# Mutating a nanobody against a bacterial DUF302 domain-containing protein

The target, a DUF302 domain-containing protein from bacteria: MNAEVFLAETQKSIPRFIKDLGKAMAMQGFMIHNEDRMEMVHHFGHHGVDLADGFDLHMVQVCAPKKSAQSLMKNLERAVLLPRYIVVFSKDGKTQVRMLQISDALVAQLVDDAEFPAQHVAVCESLVLAIKEAL

The starting nanobody, numbered sequentially rather than by an antibody scheme: QVQLQESGGGLVQAGGSLRLSCAASGTIVSEHTMGWYRQAPGKQREWVAGITSSGSTNYADFVKGRFTISRDNAKNTVFLQMNSLKPEDTAVYYCNRIAPYGDDTDDPWGKGTQVTVSS

The predicted pose of the binder on its target:
């Protein structure tokens, strides 16, 4: 399959994991874009949706503004596939971490660009290392 | 500190072959997407080929079909097999980790290895 989901878990609380993730990401030049808006309970509540007790989904939006801008100046079609989210939630007493991973082969099918597929995978590799450091 | 040492360049006639090597320290090449780049006199450094951590490979259009990137994880080394060389392939060749979102890596570049293709 040309796409898969990276799966990890940790005993850390979600707030502690996200704090450590932010530090690990910063060492690789990434930052969390949506620090005050990553908690989906607040997002859905703002739109009037009542959620079950214990709903704790966090959508961590990843950005690297300077490098992303440089890449997009080469080809705006790349924008559809910039890595954007690390998904964090509780399950079975543990913090769960998920991230969509798209292969370089699939990137090449979706974006007409010879260089971007390897760069896209390099972003995913860096984020996996940051996640592992934070677990 | 990441350190990269390129070797294997030289003078070769058009149509010939060379195999470049890139020995790395301070990083594990199998954990990163590694790339080869080249720079001809008076031109900007340009990407040539990449190999992902899973071993998948990608090539610039101007070398596709002629060059093959590979690696030996035990030696922490990346290779570029260059076949059917043309005079326009003349350049200094460099390896590095492919930086997320482009060519601006924070890692230092090695000295490179000169490839000269005569007509």
């Amino acid at each position: 399959m040309n796409a898969e989901v990276f799966l990890a878990e940790t005993q850390k609380s979600i707030p502690r994991f996200i704090k450590d993730l932010g530090k690990a990401m910063a060492m690789q030049g990434f930052m969390i874009h949506n620090e005050d808006r990553m908690e989906m309970v607040h997002h859905f509540g703002h739109h009037g949706v009542d959620l079950a007790d214990g709903f704790d989904l966090h959508m961590v939006q990843v950005c690297a503004p300077k490098k992303s801008a440089q890449s997009l100046m080469k080809n705006l079609e790349r924008a559809v596939l910039l890595p954007r989210y690390i998904v964090v939630f509780s399950k079975d007493g543990k913090t769960q971490v998920r991230m969509l991973q798209i292969s370089d082969a699939l990137v090449a099918q979706l974006v007409d660009d010879a260089e971007f597929p390897a760069q896209h995978v390099a972003v995913c590799e860096s984020l996996v290392l940051a996640i592992k450091e934070a677990l | 500190q990441v350190q990269l040492q390129e070797s294997g360049g030289g003078l070769v006639q058009a149509g010939g072959s060379l195999r470049l090597s890139c020995a790395a320290s301070g990083t594990i090449v199998s954990e990163h997407t590694m790339g080869w780049y080249r720079q001809a006199p008076g031109k900007q450094r340009e990407w040539v080929a990449g190999i992902t951590s899973s071993g998948s490979t990608n090539y610039a259009d101007f070398v596709k079909g002629r060059f093959t990137i590979s690696r030996d994880n035990a030696k922490n080394t990346v290779f570029l097999q260059m076949n059917s060389l043309k005079p326009e392939d003349t350049a200094v060749y460099y390896c590095n980790r492919i930086a997320p979102y482009g060519d601006d890596t924070d890692d230092p570049w090695g000295k490179g290895t000169q490839v000269t293709v005569s007509s």

Every structure and outcome here is a computed prediction, and no affinity has been measured.

## What do Thr52 to Arg and Thr57 to Ile do to the binder?

The modelled interaction gets weaker, so the starting design remains the incumbent, the best so far. In its CDR2, Thr52 rests against target Val121 and Thr57 grazes target Asp104. The mutant cannot be placed reliably, leaving its contacts unknown, but a long, charged arginine may be awkward beside that valine.

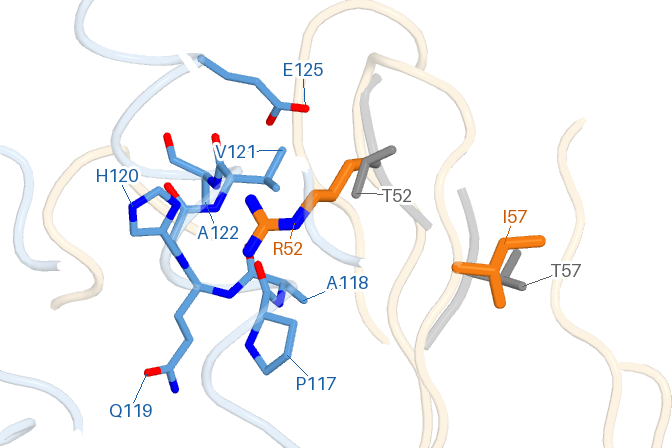
Thr52 to Arg and Thr57 to Ile laid onto the earlier pose near target Val121 and Glu125, with old side chains gray, new ones orange and target residues blue. In every panel, a dashed line is a polar contact in that particular model; the description keeps to bonds found in a majority of the models.

## How do Tyr59 to Glu, Pro100 to Thr and Tyr101 to Val fare?

This step is expected to hurt and is dropped. The binder's Tyr59 only brushes target Ala114, but in CDR3, Pro100 meets target Phe30 and Val123, and Tyr101 spreads across Phe30, Ala64, Lys67, Ser68, Ser71, Leu82 and Val123. No dependable pose emerges, though valine seems too small to cover that patch.

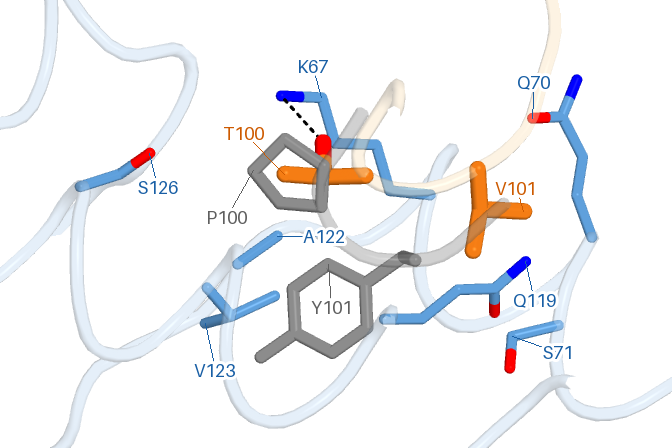
Tyr101 to Val and Pro100 to Thr, with target Lys67, Ser71 and Val123.

## What comes of Thr52 to Leu, Ser53 to Gly and Gly102 to Tyr?

The mutant is a poorer predicted binder, with an uncertain pose, and is set aside. It enlarges the side chain against target Val121, removes a hydroxyl beside Glu125 and adds a ring where glycine skimmed Gln119. Crowding at either enlarged position is plausible.

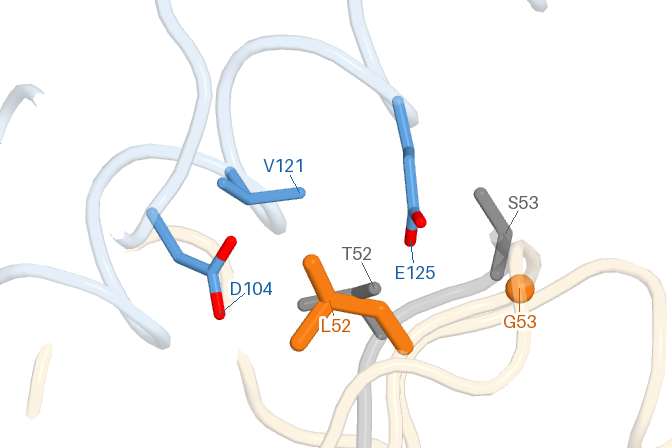
Thr52 to Leu and Ser53 to Gly, with target Asp104, Val121 and Glu125.

## What about His32 to Arg, Asn58 to Met and Asp103 to Tyr?

The modelled interface deteriorates, and the incumbent stays. The binder's His32, in CDR1, is peripheral, whereas Asn58 hydrogen-bonds to target Asp104 and Asp103 forms a salt bridge with target Lys74. The new pose is unreliable, but methionine is a poor hydrogen-bond partner and tyrosine lacks the charge, which may explain the decline.

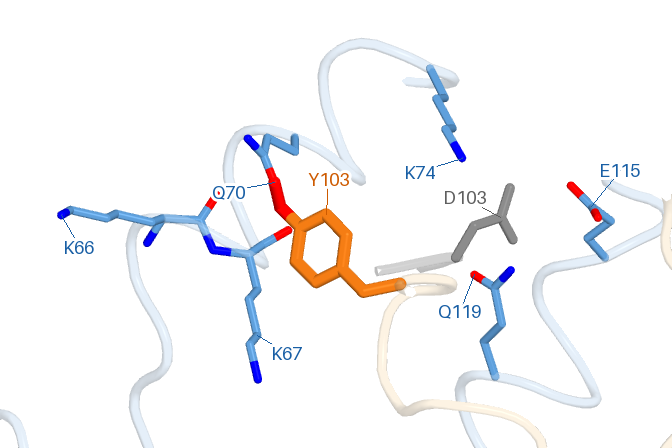
Asp103 to Tyr, with target Lys67, Gln70 and Lys74.

## Where do Ser53 to Gly, Gly102 to Ala and Asp104 to Glu lead?

They are predicted to be tolerated, with no clear gain, and are not kept. The binder's Gly53 retains only the backbone hydrogen bond to target Glu125, and Ala102 settles against Gln119. The binder's own Asp104 hydrogen-bonded to target Gln70, which glutamate merely brushes. Small gains and losses may cancel.

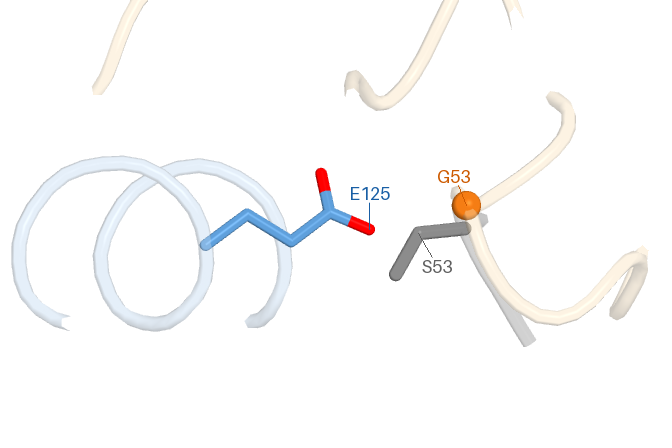
Ser53 to Gly beside target Glu125.

## How does the binder take Glu31 to Asp, Thr57 to Ile and Asp106 to Tyr?

The modelled interaction weakens, so these are discarded. The original residues only graze target Glu125, Asp104 and Lys67, respectively, and the mutant has no trustworthy pose. The contacts do not explain this result.

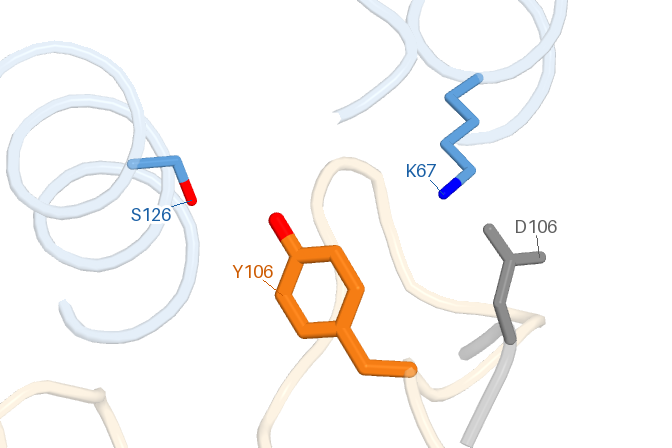
Asp106 to Tyr laid onto the earlier pose, with target Lys67 and Ser126.

## What follows from Thr33 to Ser, Tyr59 to Pro and Pro100 to Ala?

The combination is predicted to be damaging and is not adopted. The binder's Thr33 lies against target Ala118 and Ala122 and hydrogen-bonds to Glu125. Serine and alanine offer less nonpolar surface than the residues they replace, and proline could distort the backbone at 59. Without a reliable pose, these remain guesses.

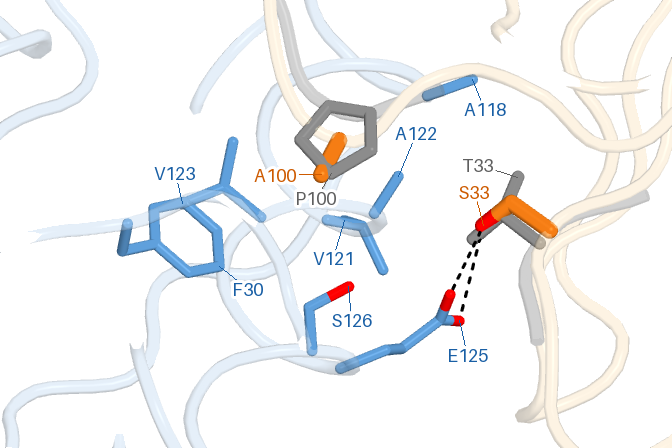
Thr33 to Ser and Pro100 to Ala, with target Phe30, Ala118, Ala122 and Val123.

## What is the effect of Ser56 to Arg, Pro100 to Arg and Asp106 to Glu?

They are expected to hurt, leaving the incumbent unchanged. The binder's Ser56 hydrogen-bonds to target Asp104, and Pro100 sits against nonpolar Phe30 and Val123. The mutant's placement is uncertain, but arginine may be too bulky at either site, even with an acid nearby at 56.

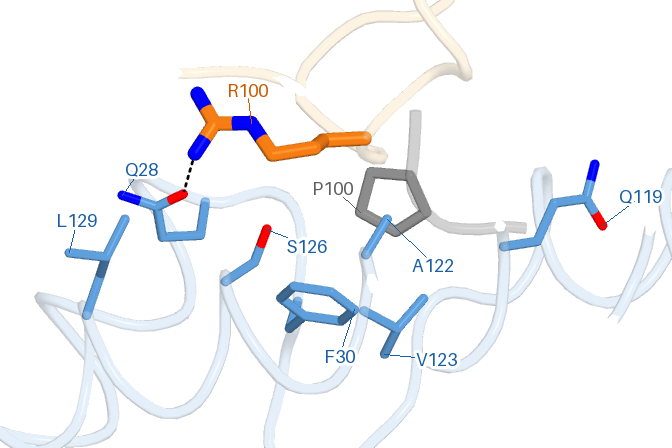
Pro100 to Arg, with target Phe30, Val123 and Ser126.

## How do Thr33 to Val, Thr52 to Val and Ser53 to Thr play out?

The modelled interface improves, and this mutant becomes the incumbent. The binder's Val33 gives up threonine's hydrogen bonds to target Glu125 but adds Val121 to its contacts with Ala118 and Ala122. Val52 extends from Val121 to Ala118 and Asp104. Thr53 loses the backbone hydrogen bond to Glu125, yet still hydrogen-bonds to it and now leans against it. Pro100 also picks up Ala122.

Valine has roughly threonine's shape, with a methyl replacing the hydroxyl, so it probably suits this nonpolar helical face without needing extra room. The three mutations share the credit.

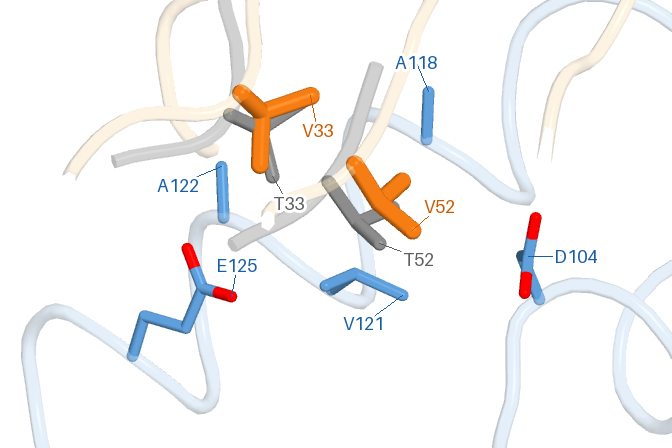
Thr33 to Val and Thr52 to Val, with target Ala118, Val121 and Ala122.

## What happens with Val52 to Ile and Ser56 to Arg?

The modelled interaction gets much weaker, and both are dropped. The binder's Val52 fitted against target Asp104, Ala118 and Val121, with Ser56 bonding to Asp104, but now no convincing pose appears. Arginine, leucine and isoleucine at 52 have each accompanied a decline, suggesting limited space, although Arg56 could equally be responsible here.

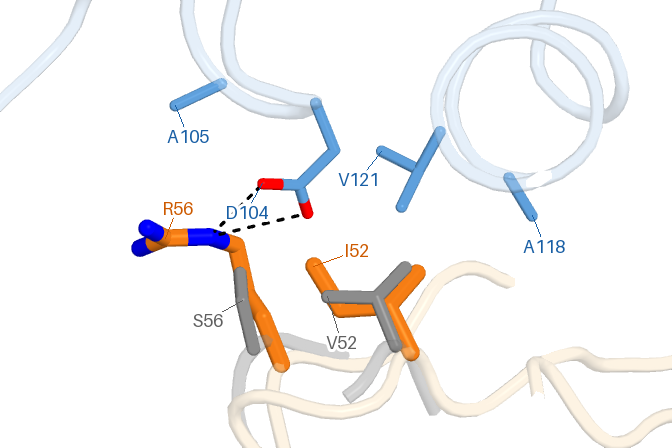
Val52 to Ile and Ser56 to Arg, with target Asp104, Ala118 and Val121.

## What do Ser56 to Gly, Asn58 to His and Asp103 to Glu bring?

Together they are predicted to be advantageous and are carried forward. The binder's Gly56 gives up serine's hydrogen bond to target Asp104, while His58 preserves asparagine's and also reaches Pro117. Asp103 has no stable partner in the outgoing incumbent, whereas the longer Glu103 lies along target Lys67 and forms a salt bridge. The added ring surface and charge pairing probably outweigh the lost bond.

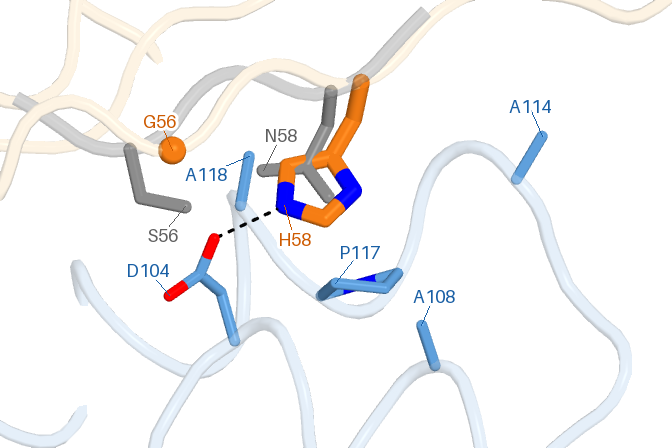
Asn58 to His and Ser56 to Gly, with target Asp104 and Pro117.

## How about Ser54 to Ala, Pro100 to Asp and Gly102 to Asn?

This is a far poorer predicted binder and is not kept. The binder's Pro100 nestled against target Ala122 and Val123, which aspartate only skims. Tyr101 loses Phe30 and Ala64, and Ile98 trades Ala118 for Ala122. Positions 54 and 102 make at most glancing contact, so a likely cause is that charge in place of a rigid, nonpolar ring unsettles CDR3.

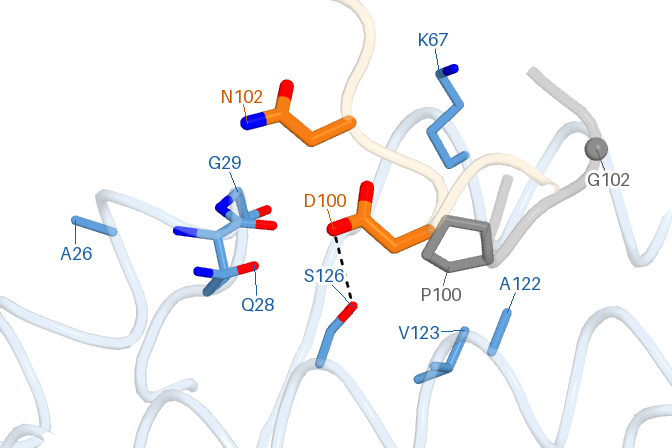
Pro100 to Asp and Gly102 to Asn, with target Lys67, Ala122 and Val123.

## What results from Thr57 to Ile, Tyr101 to Gln and Glu103 to Met?

The modelled interface deteriorates, so the incumbent holds. The binder's Gln101 only brushes part of the patch that tyrosine covered. Met103 meets target Gln28 instead of pairing with Lys67, Ile98 loses Ala118, and Ile57 makes no lasting contact. Losing the ring and the charge may both matter.

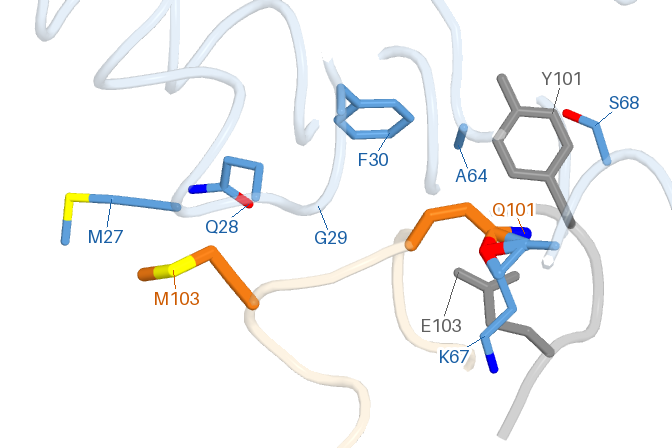
Tyr101 to Gln and Glu103 to Met, with the old binder laid onto the new pose near target Gln28, Phe30 and Lys67.

## What do His32 to Lys and Tyr59 to Leu change?

The modelled interaction gets stronger, and both mutations join the incumbent. The binder's His32 grazed target Glu125, while Lys32 has no consistent partner. Leu59 brushes Ala114 just as tyrosine did. These contacts do not account for the gain.

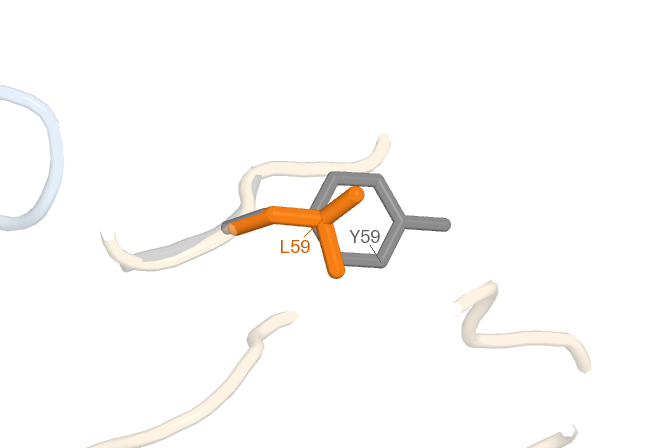
Tyr59 to Leu, with no target residue close enough to be drawn.

## Where do Glu31 to Asp, Thr53 to Phe and Tyr101 to Leu leave the design?

They are expected to hurt badly and are discarded. The binder's Phe53 touches target Val121 but forfeits the hydrogen bond to Glu125. Leu101 holds only Lys67 and Val123 from tyrosine's patch, and Asp31 makes no steady contact. Hydrophobicity alone seems insufficient at 101, though the change at 53 may contribute.

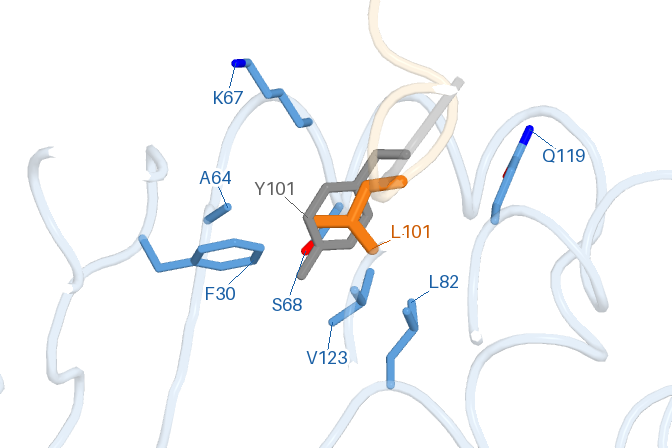
Tyr101 to Leu, with target Phe30, Ala64, Lys67 and Val123.

## How do Leu59 to Phe, Pro100 to Met and Tyr101 to Leu turn out?

The modelled interface deteriorates sharply, and none is retained. The binder's Phe59 stays marginal, Met100 swaps target Ala122 for Phe30, and Leu101 loses Phe30 and Ala64. Ile98 also leaves Ala118, and the salt bridge from Glu103 to Lys67 disappears. Flexible nonpolar side chains apparently do not hold the loop as the proline and tyrosine rings do.

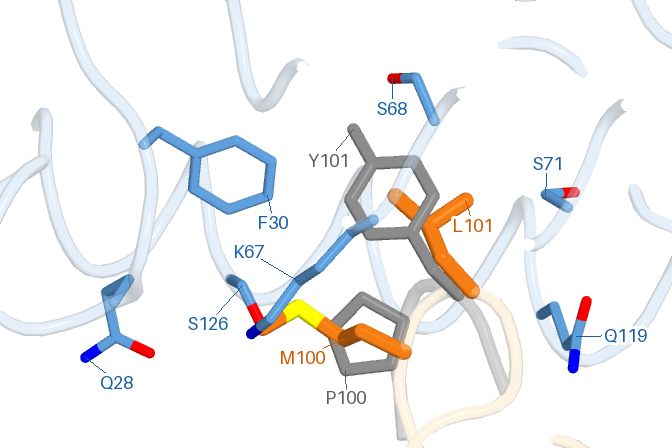
Tyr101 to Leu and Pro100 to Met, with target Phe30, Lys67 and Ser71.

## What comes of Ile98 to Asp and Tyr101 to Leu?

The pair is predicted to be severely damaging, and the incumbent stays. The binder's Ile98 lay against target Ala118 and Gln119, whereas aspartate only grazes Ala122. The pose shifts, leaving Leu101 against Lys67 and Gln70, pulling Pro100 off Ala122 and Val123, and breaking Glu103's salt bridge. A charge probably suits the surface around Ala118 poorly, but Leu101 is also suspect.

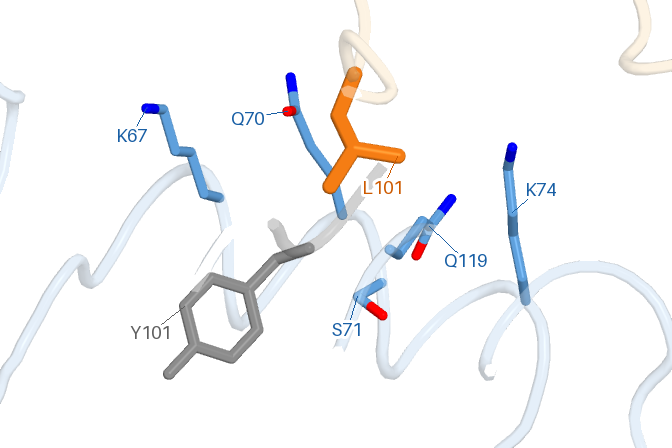
Tyr101 to Leu, with the old binder laid onto the new pose near target Lys67 and Gln70.

## What is the result of Ile98 to Gly, Ala99 to Gly and Pro100 to Ala?

The mutant is a much poorer predicted binder and is dropped. The shrunken residues make faint contact at most, giving up the hold on target Ala118, Gln119, Ala122 and Val123. The binder's Tyr101 loses Phe30 and Ala64 while gaining Gln119, and Glu103 no longer lies along Lys67. Val33 gains a backbone hydrogen bond to Glu125, apparently little compensation for a thinner, probably floppier loop.

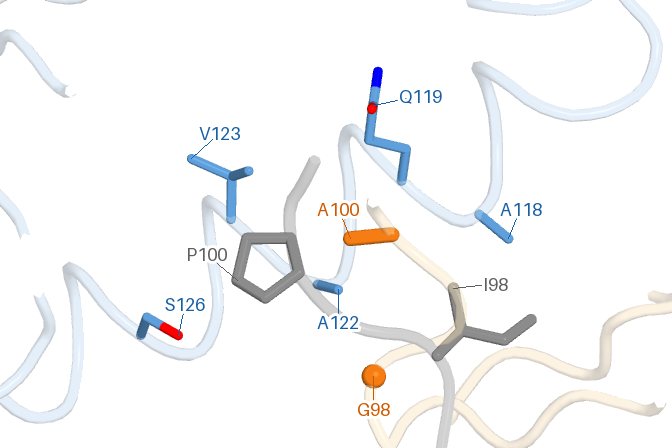
Pro100 to Ala and Ile98 to Gly, with target Ala118, Gln119, Ala122 and Val123.

## What does this target want from a binder?

The best design carries His32 to Lys, Thr33 to Val, Thr52 to Val, Ser53 to Thr, Ser56 to Gly, Asn58 to His, Tyr59 to Leu and Asp103 to Glu. It is a far better predicted binder than the start, with a confidently modelled interface.

Its sequence: QVQLQESGGGLVQAGGSLRLSCAASGTIVSEKVMGWYRQAPGKQREWVAGIVTSGGTHLADFVKGRFTISRDNAKNTVFLQMNSLKPEDTAVYYCNRIAPYGEDTDDPWGKGTQVTVSS

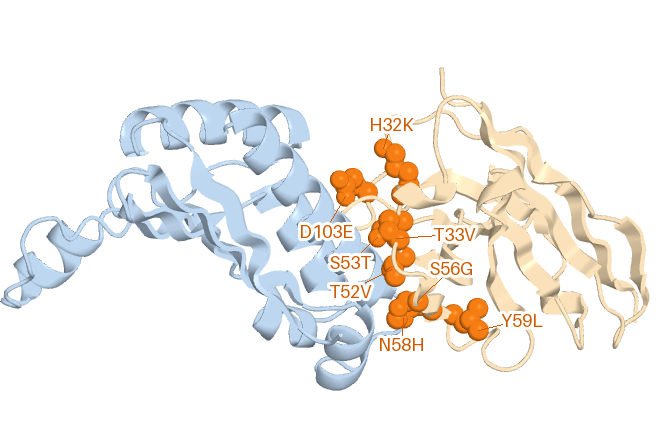
The final complex, with the target pale blue, the binder pale orange and side chains that differ from the start as orange spheres.

The predictions favor compact nonpolar side chains against the target helix bearing Ala118, Val121, Ala122 and Val123, supplied by the binder's Val33, Val52, Ile98 and Pro100. They favor a large aromatic at binder position 101, where tyrosine spans target Phe30, Ala64, Lys67, Ser68, Ser71 and Val123. Framework Trp47, never mutated, covers target Ala114 and Glu115.

Around this core, the favored design matches the target's charges: a small hydrogen-bonding residue at binder position 53 for Glu125, a hydrogen-bonding ring at 58 for Asp104, and an acid at 103 long enough to reach Lys67.

The predictions argue against exceeding valine's size at 52, putting arginine at 56 or isoleucine at 57, charging or shrinking 98, and replacing Pro100 or Tyr101. Since every step combines mutations, these preferences are inferences, and no single substitution's effect is isolated.